Mutating a minibinder against a bacterial Mth938-like domain

A loop phenylalanine, with a methionine close by, lay at the heart of the modelled binding site on the target, a bacterial Mth938-like domain-containing protein.

Target sequence: MITGYRFGKIVIDGKPFTHDLILIGNEIKPDWWRTESHRLDIEDIRSVIEEAHPTILVLGAGKFGMMKVPEETKNWLTAQGVQLIVETTGKAVKIYNRLSETQNIVGAFHISC

The starting design was a 63-residue minibinder: QALLIYHVRRIVRARRDGRPIDANAPLTGLHAELFQHVLPAAQDPEEDVTEDEAVRFARLQLQ

Predicted structure:
């Protein structure tokens, strides 16, 4: 459960993280890196989606929503059967906590800009 | 850069103080784009935005 978030810091079950990360069920994948910092390419999430096969991907696009998702990536997620929810990270953490109680979901969080 | 920082501070302070937010900011280019990322956050009651965060955001993007 995400228990805190502010610009540059996310807290998961009381443990703080200061870099982007991915949540798959109870697993924390820290130090999530992307080729372009403000763009979500297929390659940035392919292995996670193929590992977890989630019904929903919740994307935190940064505190101020700078991260963009190309149409190619949106189309690929749809083809995988994955619904994409994109919000600022502050809103995304709330949505993730709500949905993860009852659904097979992945959360991918950009925690700064 | 000083003009962007001024307008970012102004809207976040108005939100903090419960005053109406004046969205008018005569900015262009990248500065206008960055302002348009901070403005919705200041206007949204579900967002928890501080002046320091908004200023830090603006400065980081202009590096």
């Amino acid at each position: 459960m995400i228990t805190g978030y502010r610009f540059g810091k996310i807290v998961i079950d009381g443990k703080p993280f200061t870099h982007d990360l991915i949540l798959i069920g109870n697993e924390i994948k820290p130090d999530w890196w992307r080729t372009e910092s403000h763009r979500l390419d297929i390659e940035d999430i392919r292995s996670v989606i193929e590992e977890a096969h989630p019904t929903i991907l919740v994307l935190g696009a940064g505190k101020f929503g700078m991260m963009k998702v190309p149409e190619e990536t949106k189309n690929w997620l749809t083809a995988q059967g994955v619904q994409l929810i994109v919000e600022t990270t502050g809103k995304a953490v709330k949505i993730y906590n709500r949905l993860s109680e009852t659904q097979n979901i992945v959360g991918a969080f950009h925690i700064s800009c | 850069q000083a003009l962007l920082i001024y307008h970012v501070r102004r809207i976040v302070r108005a939100r903090r103080d419960g005053r109406p937010i004046d969205a008018n900011a005569p900015l262009t280019g990248l500065h206008a784009e960055l302002f348009q990322h901070v403005l919705p956050a200041a206007q949204d009651p579900e967002e928890d935005v501080t002046e320091d965060e908004a200023v830090r955001f603006a400065r980081l993007q202009l590096q």

That phenylalanine, target F64, touched V38 and A41 in binder helix 2, V49 in the following loop, and F57 in helix 3. Target F7, M66 and C113 extended this nonpolar patch, while target K63 and K91 paired with acidic binder residues. All structures and outcomes came from computing and comparing predicted interfaces, not from measurement. Each mutant was built on and judged against the parent, meaning the best design so far.

The first mutant was I11V/Q61E. Binder I11, in helix 1, had no lasting contact with the target, while Q61, in helix 3, rested on target C113. The pair was computed to be favorable and became the parent. E61 kept the C113 contact and added a hydrogen bond to target H38, while V11 stayed off the interface. Binder E47 also settled against target T88. A carboxylate suits a histidine partner, although the two mutations were not tested separately.

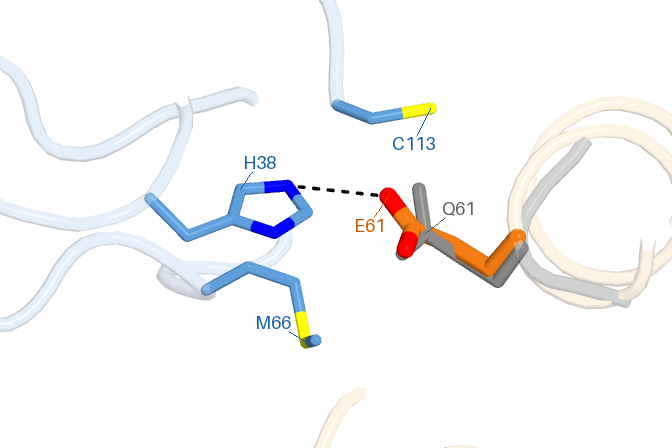
Q61E beside target H38, M66 and C113, with the old side chain gray, the new one orange and target residues blue. Only one of the repeated predictions is pictured each time, with dashes for its possible hydrogen bonds; the text counts only contacts that most of the models share.

E47I replaced a binder loop glutamate that hydrogen-bonded to target T88 and lay against T88 and K91. The mutant was predicted to bind worse. Isoleucine retained only the K91 contact, and a purely hydrocarbon side chain probably suited this polar area poorly.

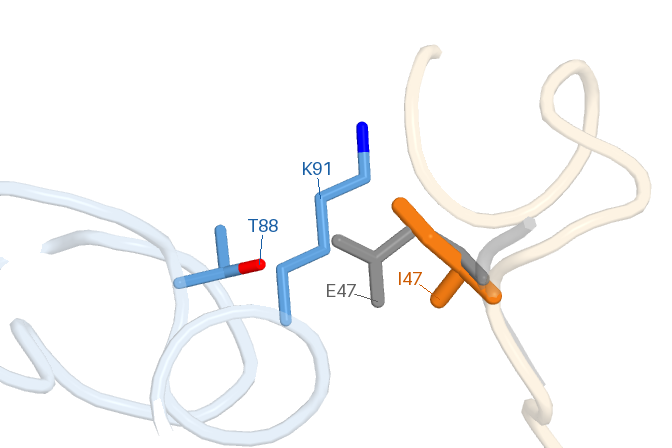
E47I with target T88 and K91.

V38A/E53D shortened two binder side chains: V38 touched target F64, and E53, in helix 3, met target F7 and formed a salt bridge with K63. The combination was predicted to be very harmful. The binder could no longer be placed reliably, so lost packing or lost reach remained guesses, with neither mutation singled out.

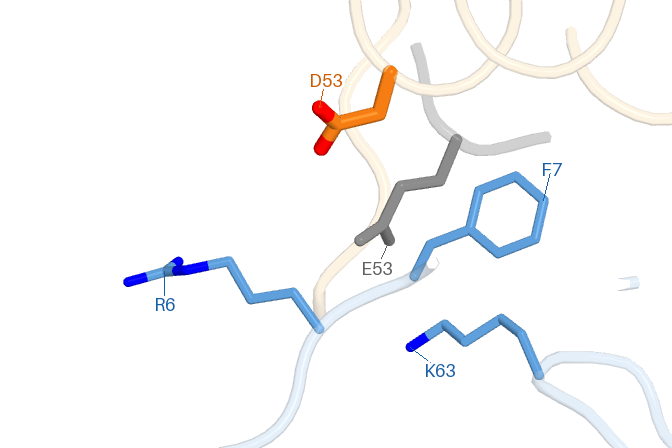
E53D, overlaid on the parent's pose, with target R6, F7 and K63.

R56E reversed the charge of a helix 3 residue that leaned on target F7. It was predicted to be harmless but brought no gain, so the parent stayed. Glutamate also leaned on F7, suggesting that either residue's carbon stem could supply the contact.

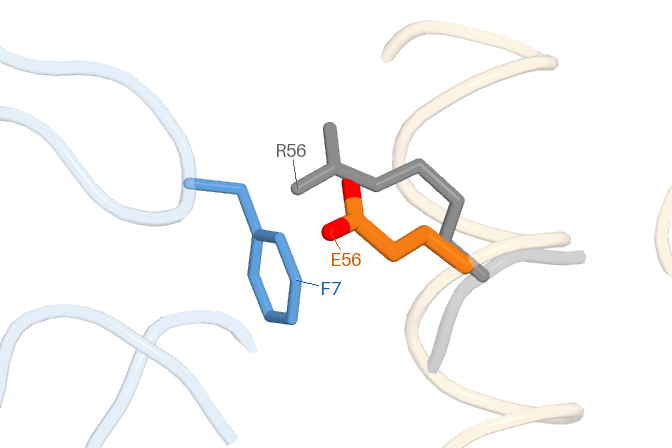
R56E next to target F7.

R56L exchanged the same arginine beside target F7 for leucine. This was computed to be strongly unfavorable, and no dependable binding arrangement emerged. Since either charge had been accepted, the position may need a flexible stem with a polar tip, which leucine lacks.

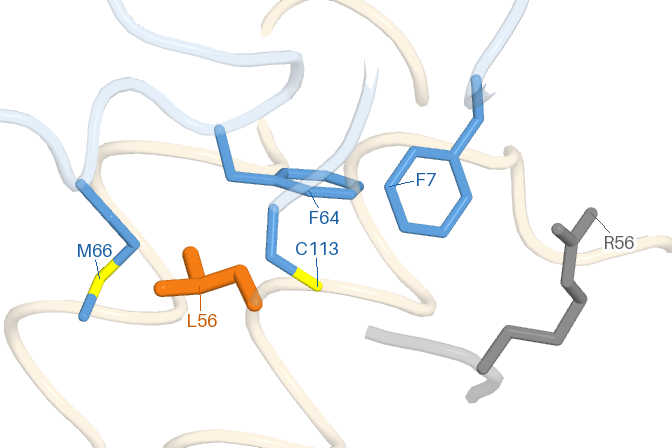
R56L, superimposed on the parent's pose, with target F7, F64, M66 and C113.

E53A/L60Q altered helix 3, where E53 contacted target F7 and K63, and L60 touched target F7 and C113. Predicted binding was far worse, and the binder's placement became uncertain. Both mutants that shortened E53 had fared badly, hinting that its length mattered, but each carried another mutation that could have been responsible.

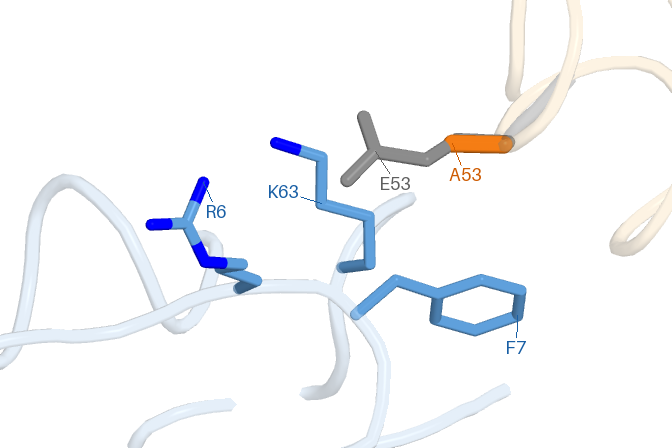
E53A, laid onto the parent's pose, with target R6, F7 and K63.

E61A trimmed the binder glutamate that hydrogen-bonded to target H38 and touched C113. The mutation was predicted to be harmful. Alanine lost the hydrogen bond and only grazed C113, supporting the idea that glutamate's reach and polar end were useful.

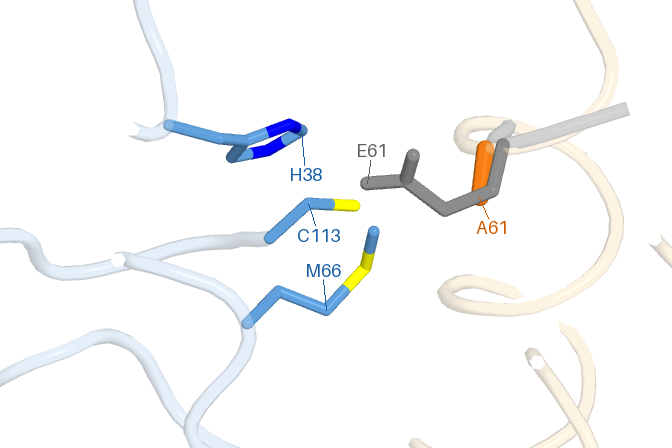
E61A with target H38, M66 and C113.

A58V enlarged a helix 3 residue that made no consistent target contact. This mutant was predicted to bind better and became the parent. V58 did not engage the target either, but binder E61 now nestled against target H38 and M66. Meanwhile, binder E47 lost its packing against target T88, and binder E53 its salt bridge to target K63. Valine may have acted indirectly, adjusting how helix 3 sat.

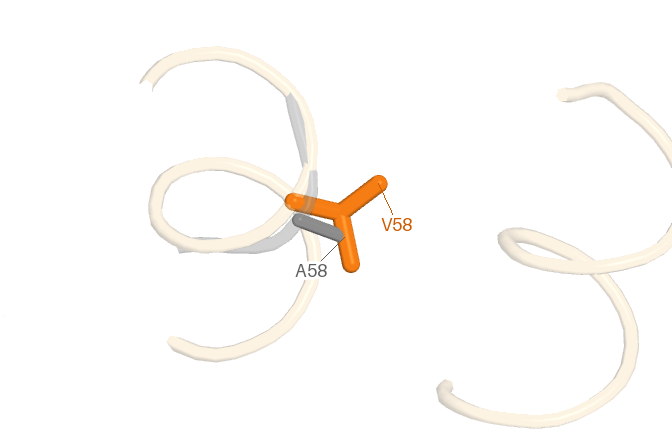
A58V, with no target residue near enough to draw.

V49Y put an aromatic ring in place of the binder loop valine that touched target F64. The result was computed to be highly unfavorable. Tyrosine reached both K63 and F64 on the target, but binder V38 lost its contact with F64. The ring probably crowded a snug cluster, gaining a contact at a neighbor's expense.

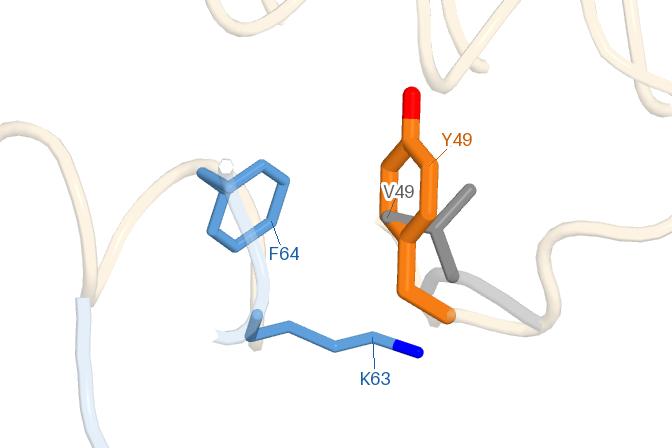
V49Y against target K63 and F64.

P40R changed a helix 2 proline with no regular partner on the target. It was predicted to be helpful and was carried forward. Arginine found no steady partner either, although binder E47 regained its packing against target T88. Removing proline may have steadied the helix, but the contacts did not establish a cause.

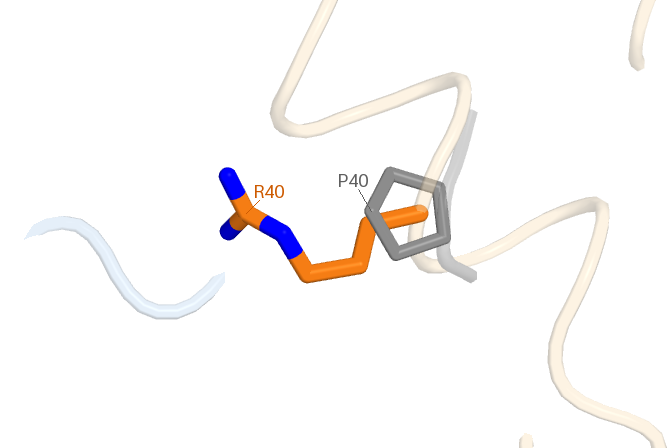
P40R, with no target residue within drawing range.

A23T/L30F changed a binder loop alanine and a helix 2 leucine, neither in sustained contact with the target. Predicted binding was about the same, and the parent was retained. T23 remained off the interface, while F30 reached target M66.

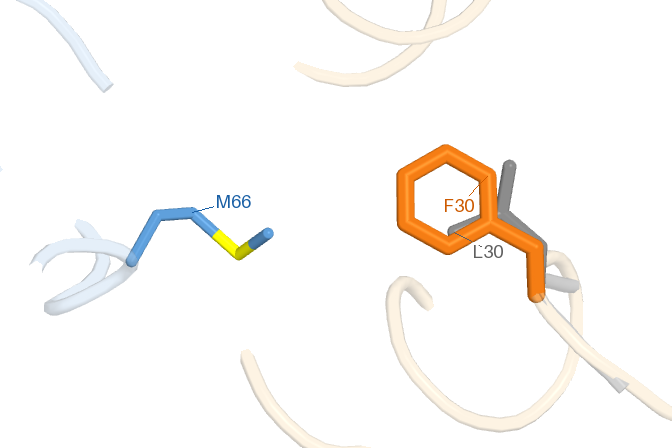
L30F from the double mutant, with target M66.

L30F was then made alone, again replacing a leucine that had no lasting partner on the target. It was computed to be neutral and was not kept. The ring again met target M66, perhaps adding little because binder L34, H37 and F57 already covered that methionine.

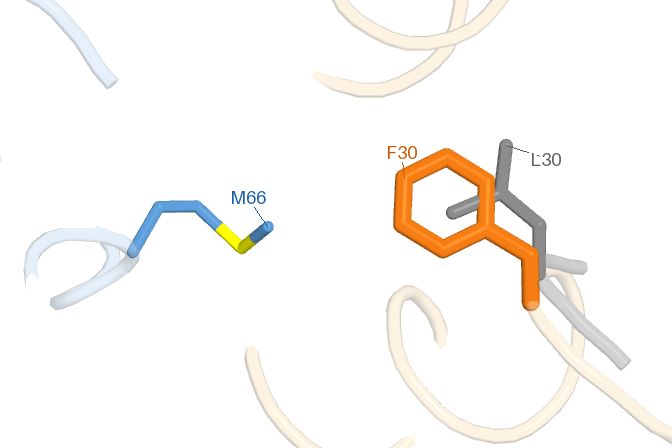
L30F alone, beside target M66.

E61Y replaced the binder glutamate that now hydrogen-bonded to target H38 and fitted against H38, M66 and C113. The mutant was predicted to bind far worse. Tyrosine still touched H38 and M66 but lost the hydrogen bond and the C113 contact, and a new salt bridge from binder E33 to target K68 did not compensate. A rigid ring apparently could not reproduce glutamate's fit.

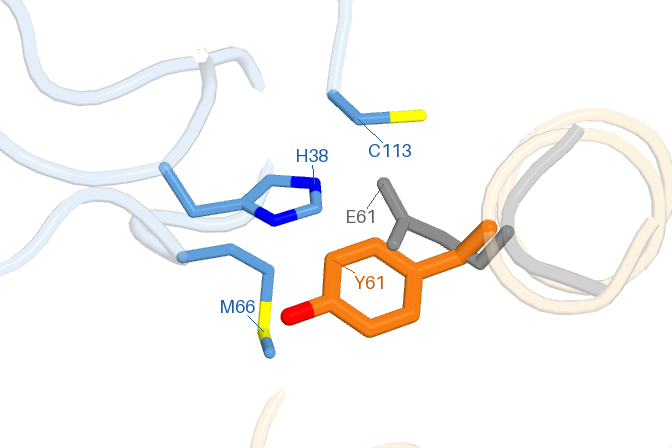
E61Y among target H38, M66 and C113.

D44P/V49S changed two binder loop residues: D44 formed a salt bridge with target K91, and V49 sat against target F64. Together they were predicted to be very harmful, and the position of the binder on the target was left in doubt. Proline removes the charge and constrains the backbone, while serine offers an aromatic ring little nonpolar surface, so either or both could have caused the loss.

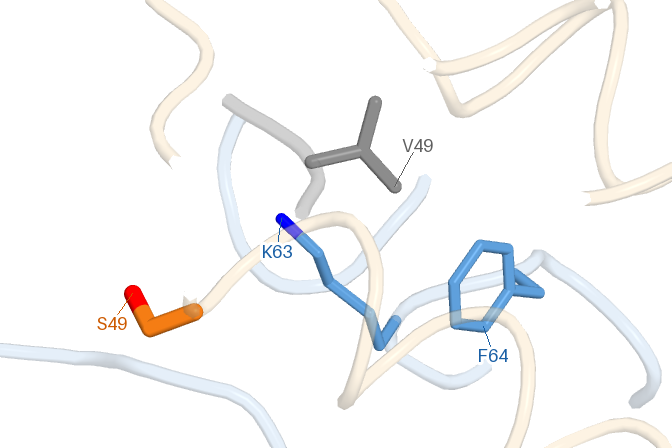
V49S, overlaid on the parent's pose, with target K63 and F64.

E61T put a short polar residue in place of the binder glutamate lodged among target H38, M66 and C113. The change was computed to be unfavorable. Threonine merely brushed those residues and made no hydrogen bond to H38, though salt bridges appeared from binder E33 and E53 to target K68 and K63, respectively. Polarity without reach seemed insufficient.

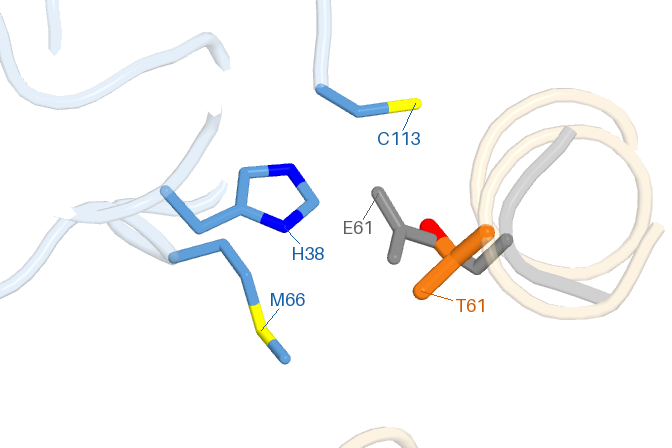
E61T with target H38, M66 and C113.

D17E/E47T altered binder D17, in helix 1 and without a regular target partner, and binder E47, which hydrogen-bonded to target T88 and lay against T88 and K91. The pair was predicted to make little difference, so the parent stayed. E17 remained off the interface, and T47 only skimmed target K63 and K91. However, binder E53 recovered its salt bridge to target K63, and binder L60 met target F7. These gains may have offset the lost contacts, or a small polar residue may have suited the spot better than isoleucine had.

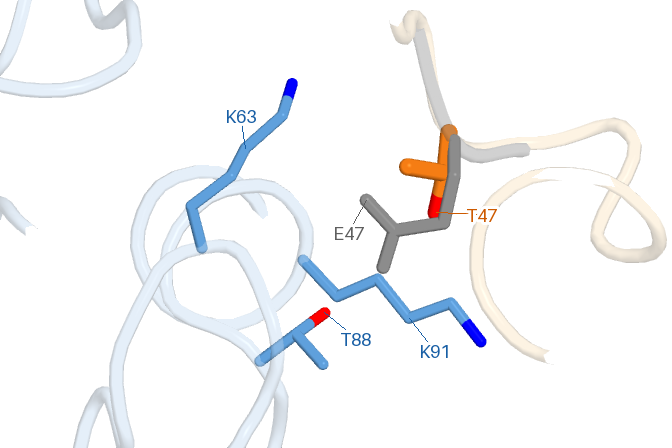
E47T with target K63, T88 and K91.

R16K exchanged one positive side chain for another at a helix 1 position with no persistent target contact. It was predicted to be harmless but no better, and was not carried forward. Lysine did not engage the target either, which probably explained why this conservative swap had so little effect.

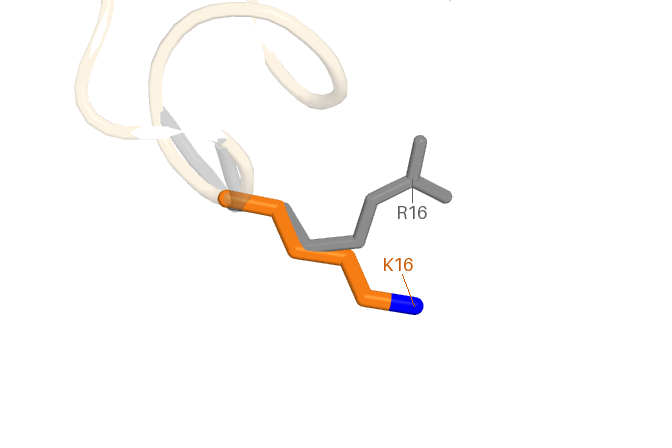
R16K, with no target residue close enough to show.

R56E was made again, now in the parent carrying V58 and R40. Here binder R56 leaned on target F7, hydrogen-bonded to its backbone, and sat near the like charge of target R6. The mutation was once more computed to be neutral and was not kept. Glutamate still touched F7 but lacked the hydrogen bond. Binder E53 instead bonded to that backbone and paired with target K63, while binder L60 gained contact with F7. Relief of the repulsion and these new contacts may have roughly balanced what arginine had provided.

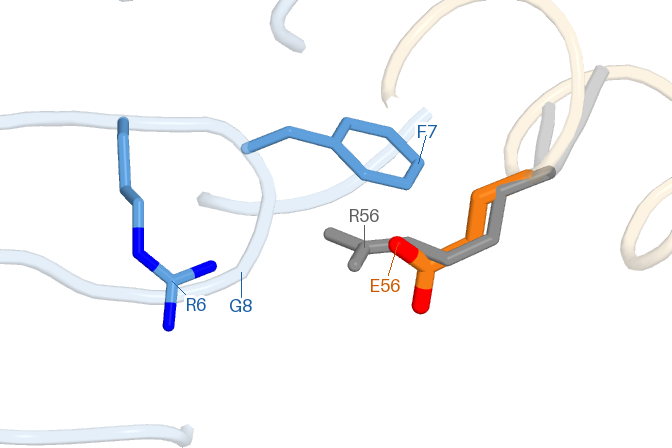
R56E with target R6, F7 and G8.

The best design overall carried I11V/P40R/A58V/Q61E. It was predicted to bind far better than the starting design, and its interface was modelled with confidence. Of its four new residues, only E61 was in consistent contact with the target.

Final sequence: QALLIYHVRRVVRARRDGRPIDANAPLTGLHAELFQHVLRAAQDPEEDVTEDEAVRFVRLELQ

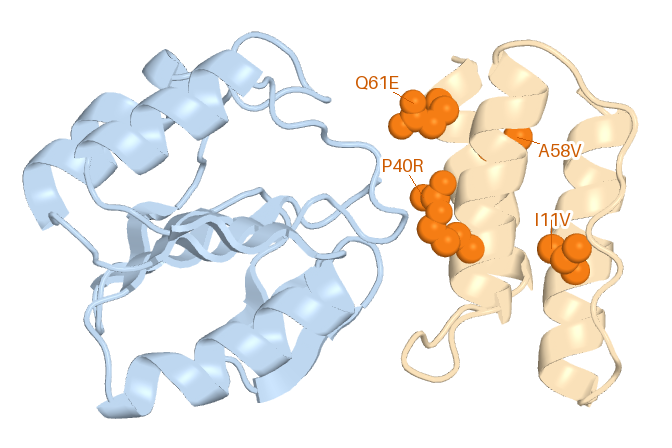
The final complex, with the target pale blue, the binder pale orange and the side chains that differ from the start as orange spheres.

For this target, the predictions favored a binder that surrounded target F64 with compact nonpolar side chains at positions 38, 41 and 49. Binder L34 and H37 covered target M66, binder L60 met target C113, and binder F57 spanned target F7, F64, M66 and C113, though none of these four binder residues was mutated alone. The clearest preference was for glutamate at position 61, which reached target H38 with a hydrogen bond where alanine, threonine and tyrosine did not. Position 56 accepted a flexible side chain of either charge beside target F7. The best design also kept acidic D44 and E47 facing target K91, and E53 against target F7, although the evidence on D44 and E53 came only from double mutants.

The predictions argued against branched hydrocarbon side chains at binder positions 47 and 56, bulky rings at 49 and 61, and short residues at 61. They also favored valine at 58 and arginine at 40, neither of which had a steady partner on the target, suggesting that the residues supporting the interface deserved attention along with those forming it.